# Reading a nanobody interface through its mutants

The target is Cx9C motif-containing protein 4, mitochondrial, from Agaricomycotina (possibly one domain of it).

Target sequence: MSLILLYFSACALQSCLNKHTYTPEKCSTHMRDLYQCCAEFYESTGDKGESTACPMPNVTRRWLKSHPPDAVK

Starting nanobody, numbered sequentially like the target: QVQLVESGGGLVQPGGRLRLSCAASGFLSIFAVIQWYRQSPGTERELVAAILLITGTTDYGDSVKGRFTISRDNAKTTVYLEMNSLKPEDTATYYCSAVDMGTRYWGRGTQVTVSS

The two are predicted to dock like this:
Amino acid sequence: MSLILLYFSACALQSCLNKHTYTPEKCSTHMRDLYQCCAEFYESTGDKGESTACPMPNVTRRWLKSHPPDAVK
Amino acid sequence: QVQLVESGGGLVQPGGRLRLSCAASGFLSIFAVIQWYRQSPGTERELVAAILLITGTTDYGDSVKGRFTISRDNAKTTVYLEMNSLKPEDTATYYCSAVDMGTRYWGRGTQVTVSS
């Protein structure tokens, strides 16, 4: 995962949260996309990379495990 | 992991003002949204104000718009709710909440009572 894709995902989430500050759950797709980018970033760096846009490696993997793709509300 | 502690509640007369504080400890990401909710006995919890912590963008419920102001300190560790022109219907327990990357945290609440 390139840092460019991680940056775009972080910007997309921030933009969505600015638009939907009262209802941040509307940004769940952007949230999941960022988590996925963070997981790929950690895999490519052996959990040694750091980004202010990413939760810790174990938090990232745990969240994705509990929120599988295409989970409908 | 993240703890939120509200303070500043109390008893005020109608037309009065109060400022609530929410002190956050632990790690919040740059995507954290801080919200104030309130709840009166026998009612559902009502969202009254929200702030995107990193940018300072705010939004408000219709019942408090123009009377309440949400803000944050420069260090972004404390969020405030300034409440002006208070009415008896503003009487409630006020809860600070943080939503960060899909995880929601709650404070224990602080009581606001508006009465003669």

Every structure and outcome here is a computed prediction, and none rests on a binding measurement.

## The CDR loops and the helix around target Leu17

Problem: How does the starting nanobody respond to Phe31→Leu, Leu52→Ile and Ile54→Leu?

Solution: The mutant is computed to be strongly unfavorable, with no reliable bound arrangement. In the parent sequence, Phe31 of CDR1 rests against target Ala10, Leu13, Gln14, Leu17, Leu34 and Ala53. In CDR2, Leu52 meets target Leu17 and Asn18, while Ile54 grazes Gln14. Leucine may underfill the ring's largely hydrophobic site, but the mutations cannot be judged separately.

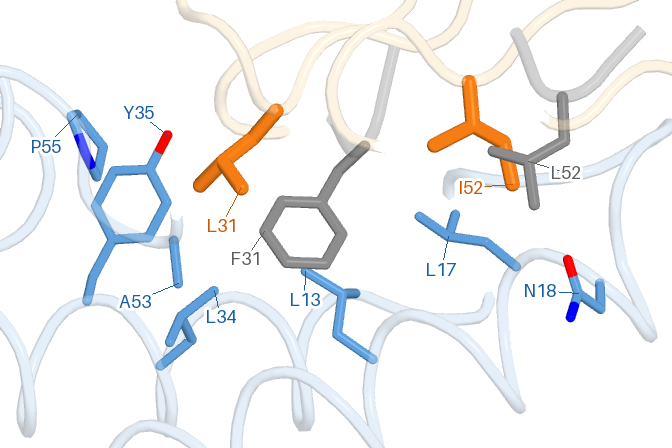
Phe31→Leu and Leu52→Ile near target Leu13, Leu17 and Leu34, with old side chains gray, new ones orange and target residues blue. These views use one predicted model apiece and draw its polar contacts as dashes; the discussion ignores those that don't recur across predictions.

Problem: What does Thr55→Ser do in CDR2?

Solution: It is computed to be neutral, and the parent sequence stays. Threonine packs against target Gln14 and Asn18 and hydrogen-bonds to Asn18. Serine gives up the packing but keeps the bond, suggesting that the hydroxyl matters more than the methyl.

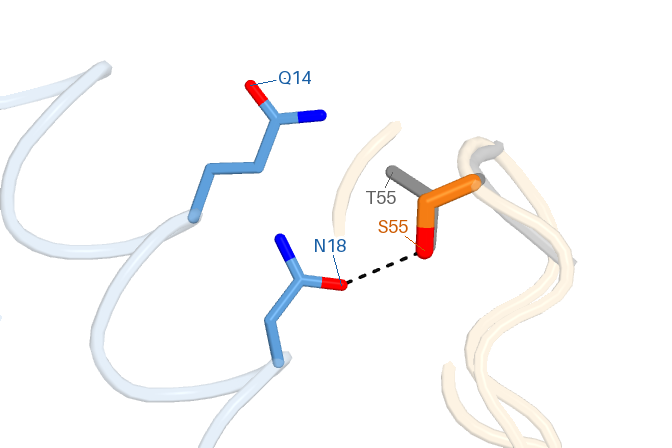
Thr55→Ser beside target Gln14 and Asn18.

Problem: What follows from Val99→Pro in CDR3?

Solution: The result is computed to be highly unfavorable, without a dependable pose. Valine only brushes target Pro24, so that contact hardly explains the loss. Proline restricts the backbone and removes its amide hydrogen, which may distort the base of CDR3.

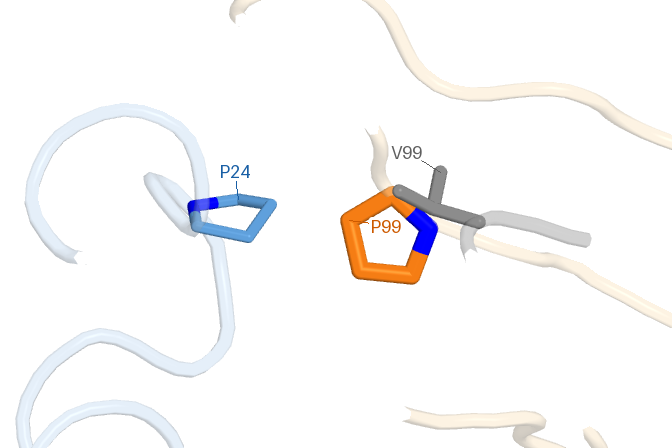
Val99→Pro next to target Pro24.

Problem: How do Phe31→Tyr, Leu52→Ile and Thr55→Leu fare together?

Solution: This combination is computed to be strongly unfavorable, leaving the binder's placement uncertain. Tyrosine keeps the ring, isoleucine reshapes the side chain facing target Leu17, and leucine removes the hydroxyl that bonds to target Asn18. Losing that bond is a plausible cause, though not an isolated one.

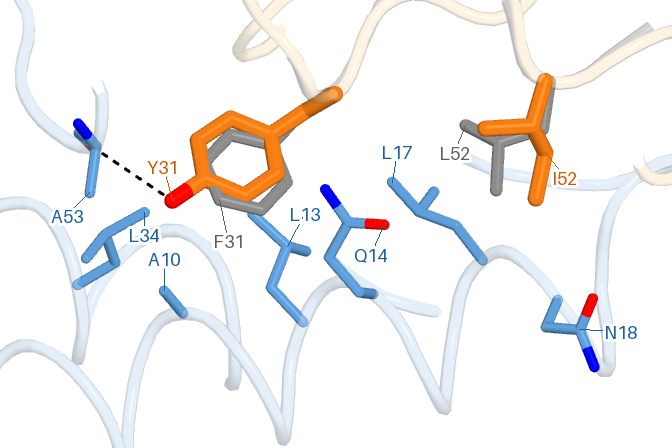
Phe31→Tyr and Leu52→Ile among target Leu13, Leu17, Asn18 and Leu34.

Problem: What comes of Leu28→Pro, Leu52→Thr and Thr57→His?

Solution: Together they are computed to be favorable, and this mutant becomes the parent sequence. Binder Leu28 had no lasting contact, whereas proline lightly touches target Cys54 and Pro55 and may stiffen CDR1. Binder Thr52 keeps target Leu17 and trades Asn18 for Thr21. His57 packs against target Asn18 without threonine's hydrogen bond.

Nearby, binder Ile30 gains packing on target Thr52, and binder Val33 on Leu17. Binder Thr55 stops packing on Asn18 but adds a hydrogen bond to Gln14. The gain belongs to the set as a whole.

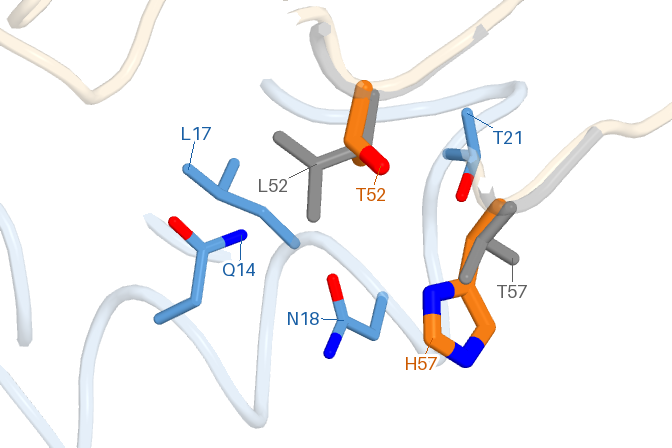
Leu52→Thr and Thr57→His facing target Gln14, Leu17, Asn18 and Thr21.

## CDR1 and its neighbors in CDR2 and CDR3

Problem: What happens with Phe31→Gly, Val33→Leu and Ala50→Asp?

Solution: The mutant is computed to be very unfavorable, and no convincing complex forms. Glycine removes the ring from its hydrophobic site. Leucine enlarges binder Val33, which lay against target Leu17 and Thr21, and aspartate puts a charge where Ala50 fitted against target Thr21 and Tyr22. Any of these could be responsible.

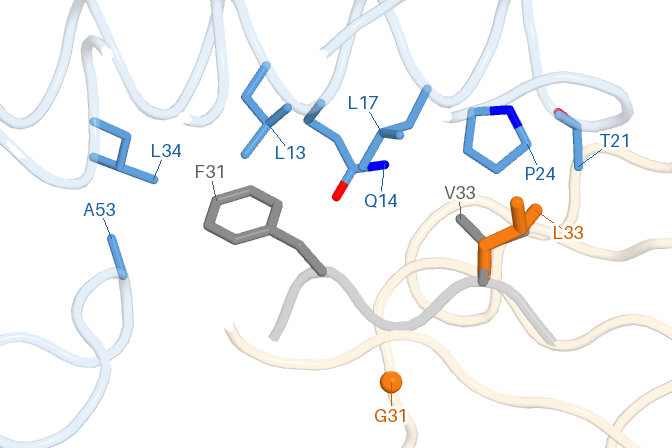
Phe31→Gly and Val33→Leu, laid onto the parent's pose, near target Leu13, Leu17 and Thr21.

Problem: What is the effect of Ile30→Asn, Phe31→Ser and Met101→Arg?

Solution: It is computed to be strongly unfavorable, with the pose unresolved. In the parent sequence, Ile30 lies on target Thr52 and Ala53, beside the Phe31 ring. Met101 of CDR3 packs against target Leu34, Tyr35 and Pro55, and its backbone bonds to Tyr35. Making all three polar probably strips away too much hydrophobic contact.

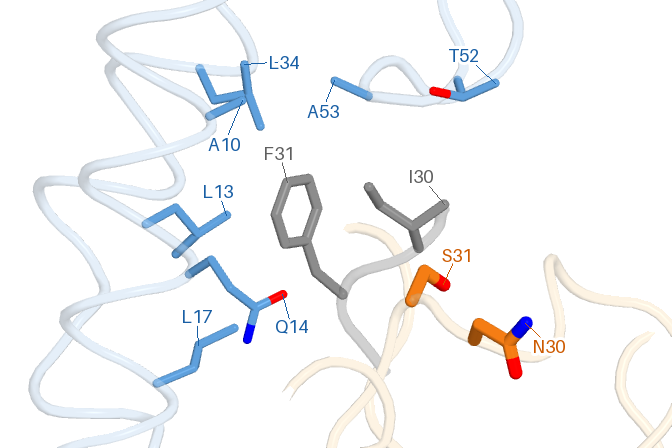
Phe31→Ser and Ile30→Asn, laid onto the parent's pose, near target Leu17, Leu34, Thr52 and Ala53.

Problem: Where do Thr55→Ile, Met101→Val and Gly102→Gln lead?

Solution: They are computed to be highly unfavorable, giving no trustworthy pose. Isoleucine cannot make the hydrogen bonds from binder Thr55 to target Gln14 and Asn18, and valine lacks methionine's reach. Glutamine adds a polar side chain where Gly102 skimmed target Met31. Their separate costs are unknown.

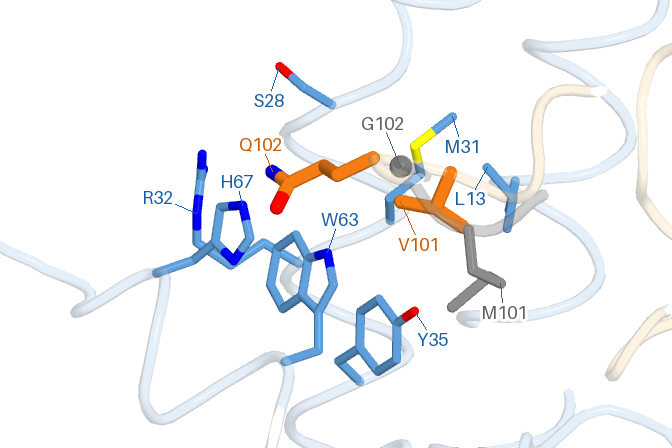
Met101→Val and Gly102→Gln, laid onto the parent's pose, near target Met31, Tyr35 and Trp63.

## Target Tyr22, the Leu17 patch and the Thr52 loop

Problem: How does Asp59→Ser in CDR2 compare with the parent sequence?

Solution: The effect is computed to be about neutral, so Asp59 stays. Both residues pack on target Tyr22, and serine adds a hydrogen bond to Thr21. The backbones of binder Val48 and Tyr60 also gain bonds to Tyr22. However, binder Ile30 loses packing on target Thr52, and binder Thr52 on target Thr21, so gains and losses may cancel.

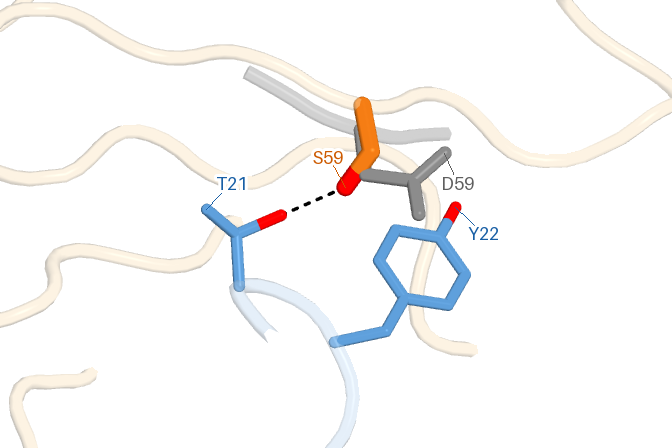
Asp59→Ser beside target Thr21 and Tyr22.

Problem: What do Phe31→Tyr, Thr52→Leu and Thr55→Ser do together?

Solution: This mutant is computed to be strongly favorable and is the new parent sequence. Tyr31 retains target Leu13, Leu17, Leu34 and Ala53 while releasing Ala10 and Gln14. The restored Leu52 packs on Leu17 but not Thr21, and Ser55 keeps only the hydrogen bond to Asn18.

Elsewhere, binder Ile54 settles against target Gln14, His57 bonds to the Asn18 backbone, and the Val48 backbone bonds to Tyr22. Packing is lost between binder Ile30 and target Thr52, Val33 and Leu17, and Met101 and Leu34. No single mutation earns the credit, but Tyr31 is evidently compatible with this site, so its earlier failure probably reflected its companions or background.

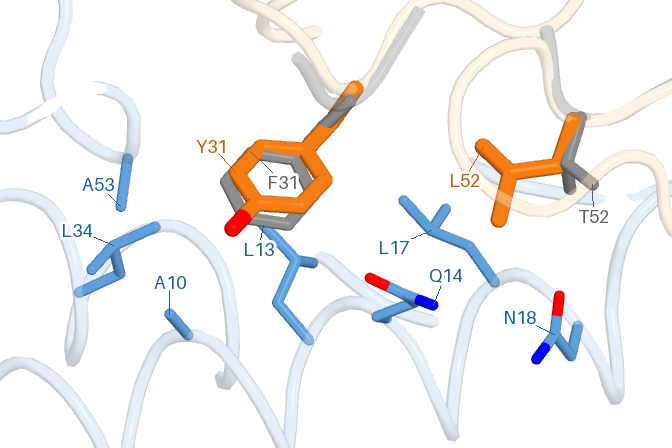
Phe31→Tyr and Thr52→Leu near target Leu13, Leu17, Leu34 and Ala53.

Problem: What does Ile30→Ser change in CDR1?

Solution: The mutation is computed to be essentially neutral and is not kept. Isoleucine now only grazes target Thr52 and Ala53, while serine hydrogen-bonds to the Thr52 backbone. This peripheral position seems to accept either chemistry.

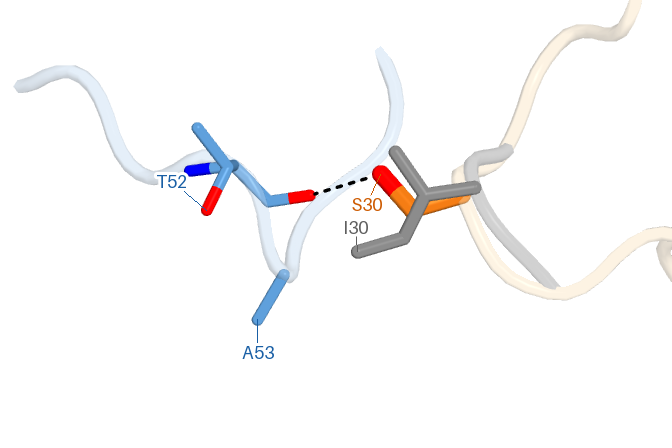
Ile30→Ser near target Thr52 and Ala53.

Problem: And what of Gln35→Val, at the end of CDR1?

Solution: Valine is computed to be highly unfavorable, with no credible pose. Binder Gln35 hydrogen-bonds to the backbone of target Thr21 and Tyr22. A short, nonpolar side chain cannot do so, and this single mutation suggests that those bonds anchor the target loop.

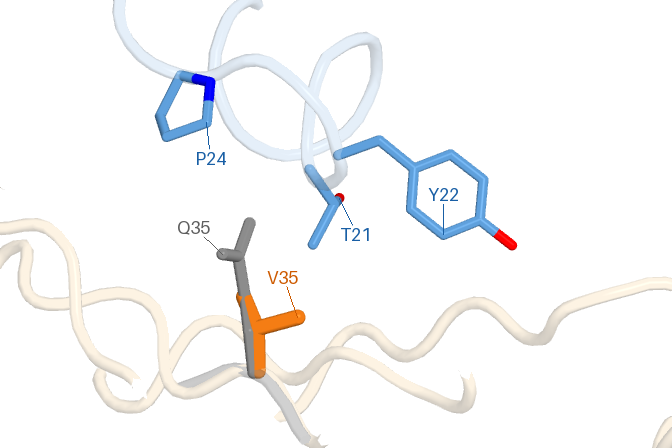
Gln35→Val facing target Thr21, Tyr22 and Pro24.

Problem: How do Pro28→Leu, Ile30→Val and Ile54→Asn perform?

Solution: The trio is computed to be strongly unfavorable. Leu28 loses proline's light contact with target Pro55 and Val59, and Asn54 only brushes target Gln14, where isoleucine packed. Val30 gains a backbone bond to Gln14, while binder Tyr31 adds packing there and a bond to the target Ala53 backbone.

Meanwhile, binder Gln35 loses its bond to target Thr21, and the Val48 and Tyr60 backbones lose theirs to Tyr22. Loosening that loop may outweigh the new contacts.

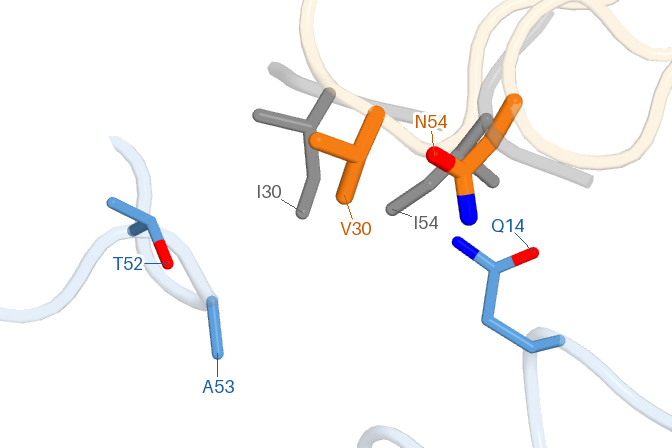
Ile30→Val and Ile54→Asn near target Gln14, Thr52 and Ala53.

Problem: What results from Ile30→Glu, His57→Val and Asp59→Arg?

Solution: The outcome is computed to be very unfavorable. Glu30 packs on target Thr52, which isoleucine only grazed. Val57 still packs on target Asn18 but lacks histidine's bond to its backbone. Arg59 keeps the Tyr22 contact and adds a bond to the target Lys19 backbone. The lost bond or the altered charges may matter, but the contacts do not explain so large a drop.

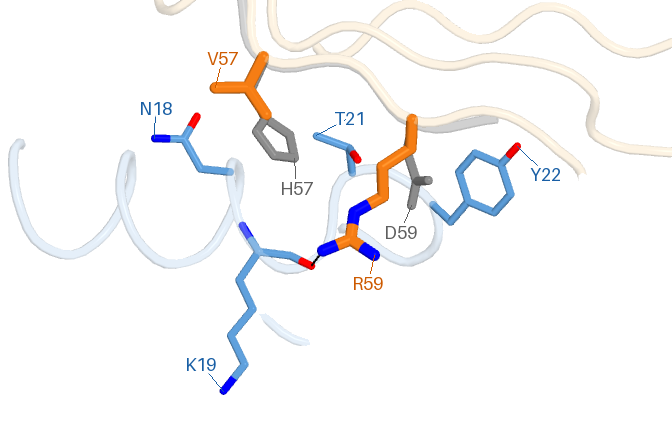
Asp59→Arg and His57→Val near target Asn18, Lys19, Thr21 and Tyr22.

## CDR3 and the binder's central face

Problem: What does Gly102→Leu do in CDR3?

Solution: Leucine is computed to be favorable and joins the parent sequence. Glycine scarcely reached target Met31, whereas leucine packs against target Glu25, Ser28, Met31 and Trp63. Binder Ser55 also gains packing on target Gln14. This lone mutation probably helps by covering unused, partly hydrophobic surface.

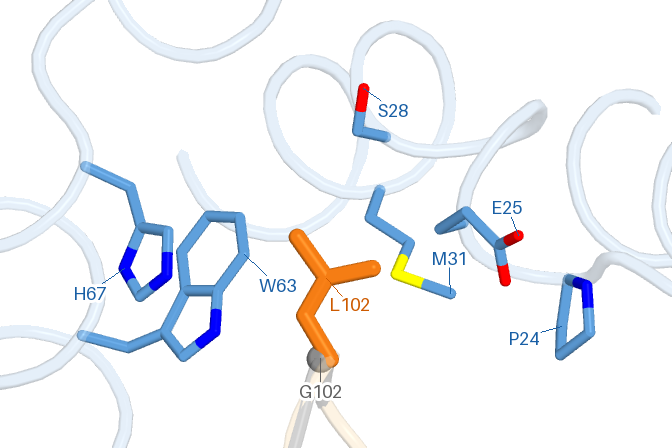
Gly102→Leu among target Glu25, Ser28, Met31 and Trp63.

Problem: How does CDR2 take Ala50→Ser, His57→Phe and Asp59→Val?

Solution: The mutant is computed to be strongly unfavorable, and it docks differently. Ala50 lay against target Thr21 and Tyr22, but Ser50 bonds to Gln14 and Asn18. Phe57 exchanges histidine's Asn18 contacts for a bond from its own backbone to Gln14. Val59 leaves Tyr22 and only skims Gln14 and Asn18. The new polar contacts apparently cannot replace the original fit.

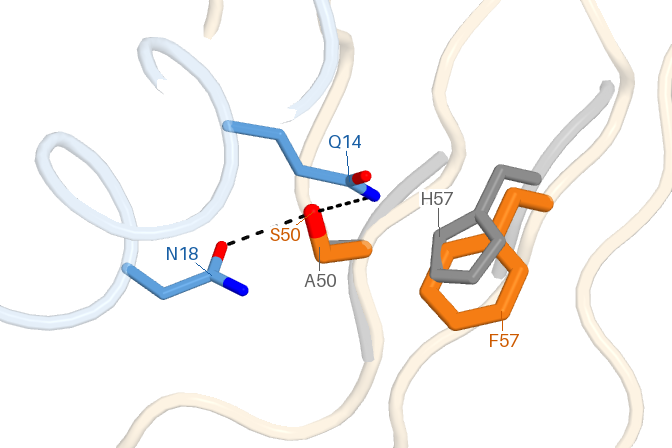
Ala50→Ser and His57→Phe near target Gln14 and Asn18, with the old binder laid onto the new pose.

Problem: What about Tyr31→Arg, Ile54→Gln and Met101→Trp?

Solution: These are computed to be highly unfavorable, with no reliable placement. Arginine brings charge to the ring's leucine-lined site, and glutamine replaces the isoleucine packed on target Gln14. Binder Met101 by now lies against target Tyr35, Pro55, Val59 and Trp63, with a backbone bond to Trp63, and rigid tryptophan may not fit there. The causes cannot be separated.

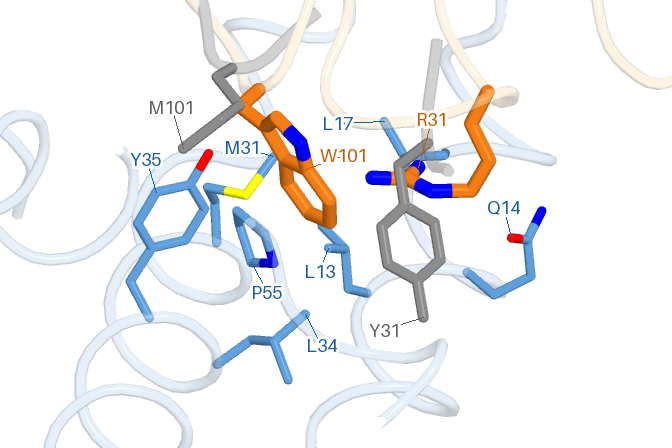
Met101→Trp and Tyr31→Arg near target Leu13, Leu17, Leu34, Tyr35 and Pro55.

Problem: How does Ala50→Phe fare in CDR2?

Solution: Phenylalanine is computed to be strongly unfavorable. Alanine fits against target Thr21 and Tyr22, but the ring keeps only Thr21. Binder Gln35 and Val48 lose their hydrogen bonds to Tyr22, and Tyr31 loses packing on target Ala53. The added bulk probably wedges the surfaces apart.

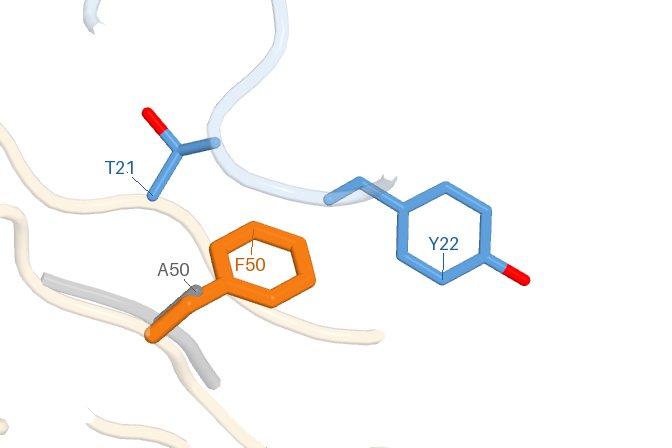
Ala50→Phe beside target Thr21 and Tyr22.

## What this target wants

The best design is the Gly102→Leu mutant, which also carries Leu28→Pro, Phe31→Tyr, Thr55→Ser and Thr57→His. It is computed to be far more favorable than the start, with a confidently predicted interface.

Final sequence: QVQLVESGGGLVQPGGRLRLSCAASGFPSIYAVIQWYRQSPGTERELVAAILLISGHTDYGDSVKGRFTISRDNAKTTVYLEMNSLKPEDTATYYCSAVDMLTRYWGRGTQVTVSS

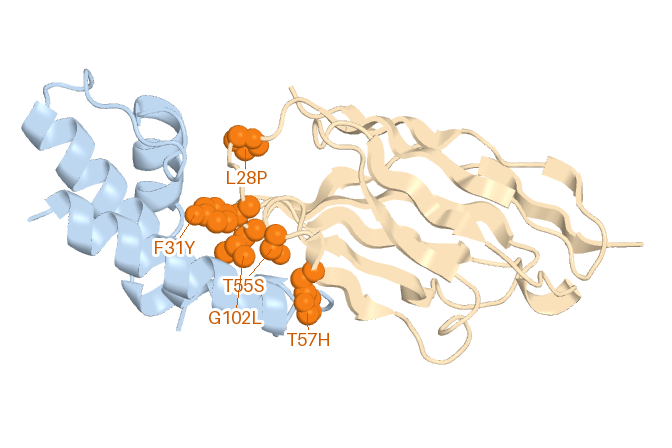
The final complex, with the target pale blue, the binder pale orange and side chains that differ from the start as orange spheres.

The predictions favor an aromatic ring at binder position 31, against target Leu13, Leu17, Leu34 and Ala53, with Leu52 and Ile54 packing alongside. At target Asn18 they favor hydrogen-bonding partners: a small hydroxyl at binder position 55 and, in the best design, His57.

At the target's Thr21–Tyr22 loop, they favor Gln35 for hydrogen bonds and a small Ala50, which appears to let the backbones of binder Val48, Tyr60 and Gly61 approach Tyr22. In CDR3, they favor hydrophobic Met101 and Leu102 over the surface around target Met31, Tyr35 and Trp63. Binder positions 30 and 59 tolerate serine.

The clearest things to avoid, each predicted to be costly alone, are valine at binder position 35, a bulky ring at 50 and proline at 99. Losing the ring at 31, the hydroxyl at 55 or the methionine at 101 also looks risky, although those changes fared poorly only in combination with others.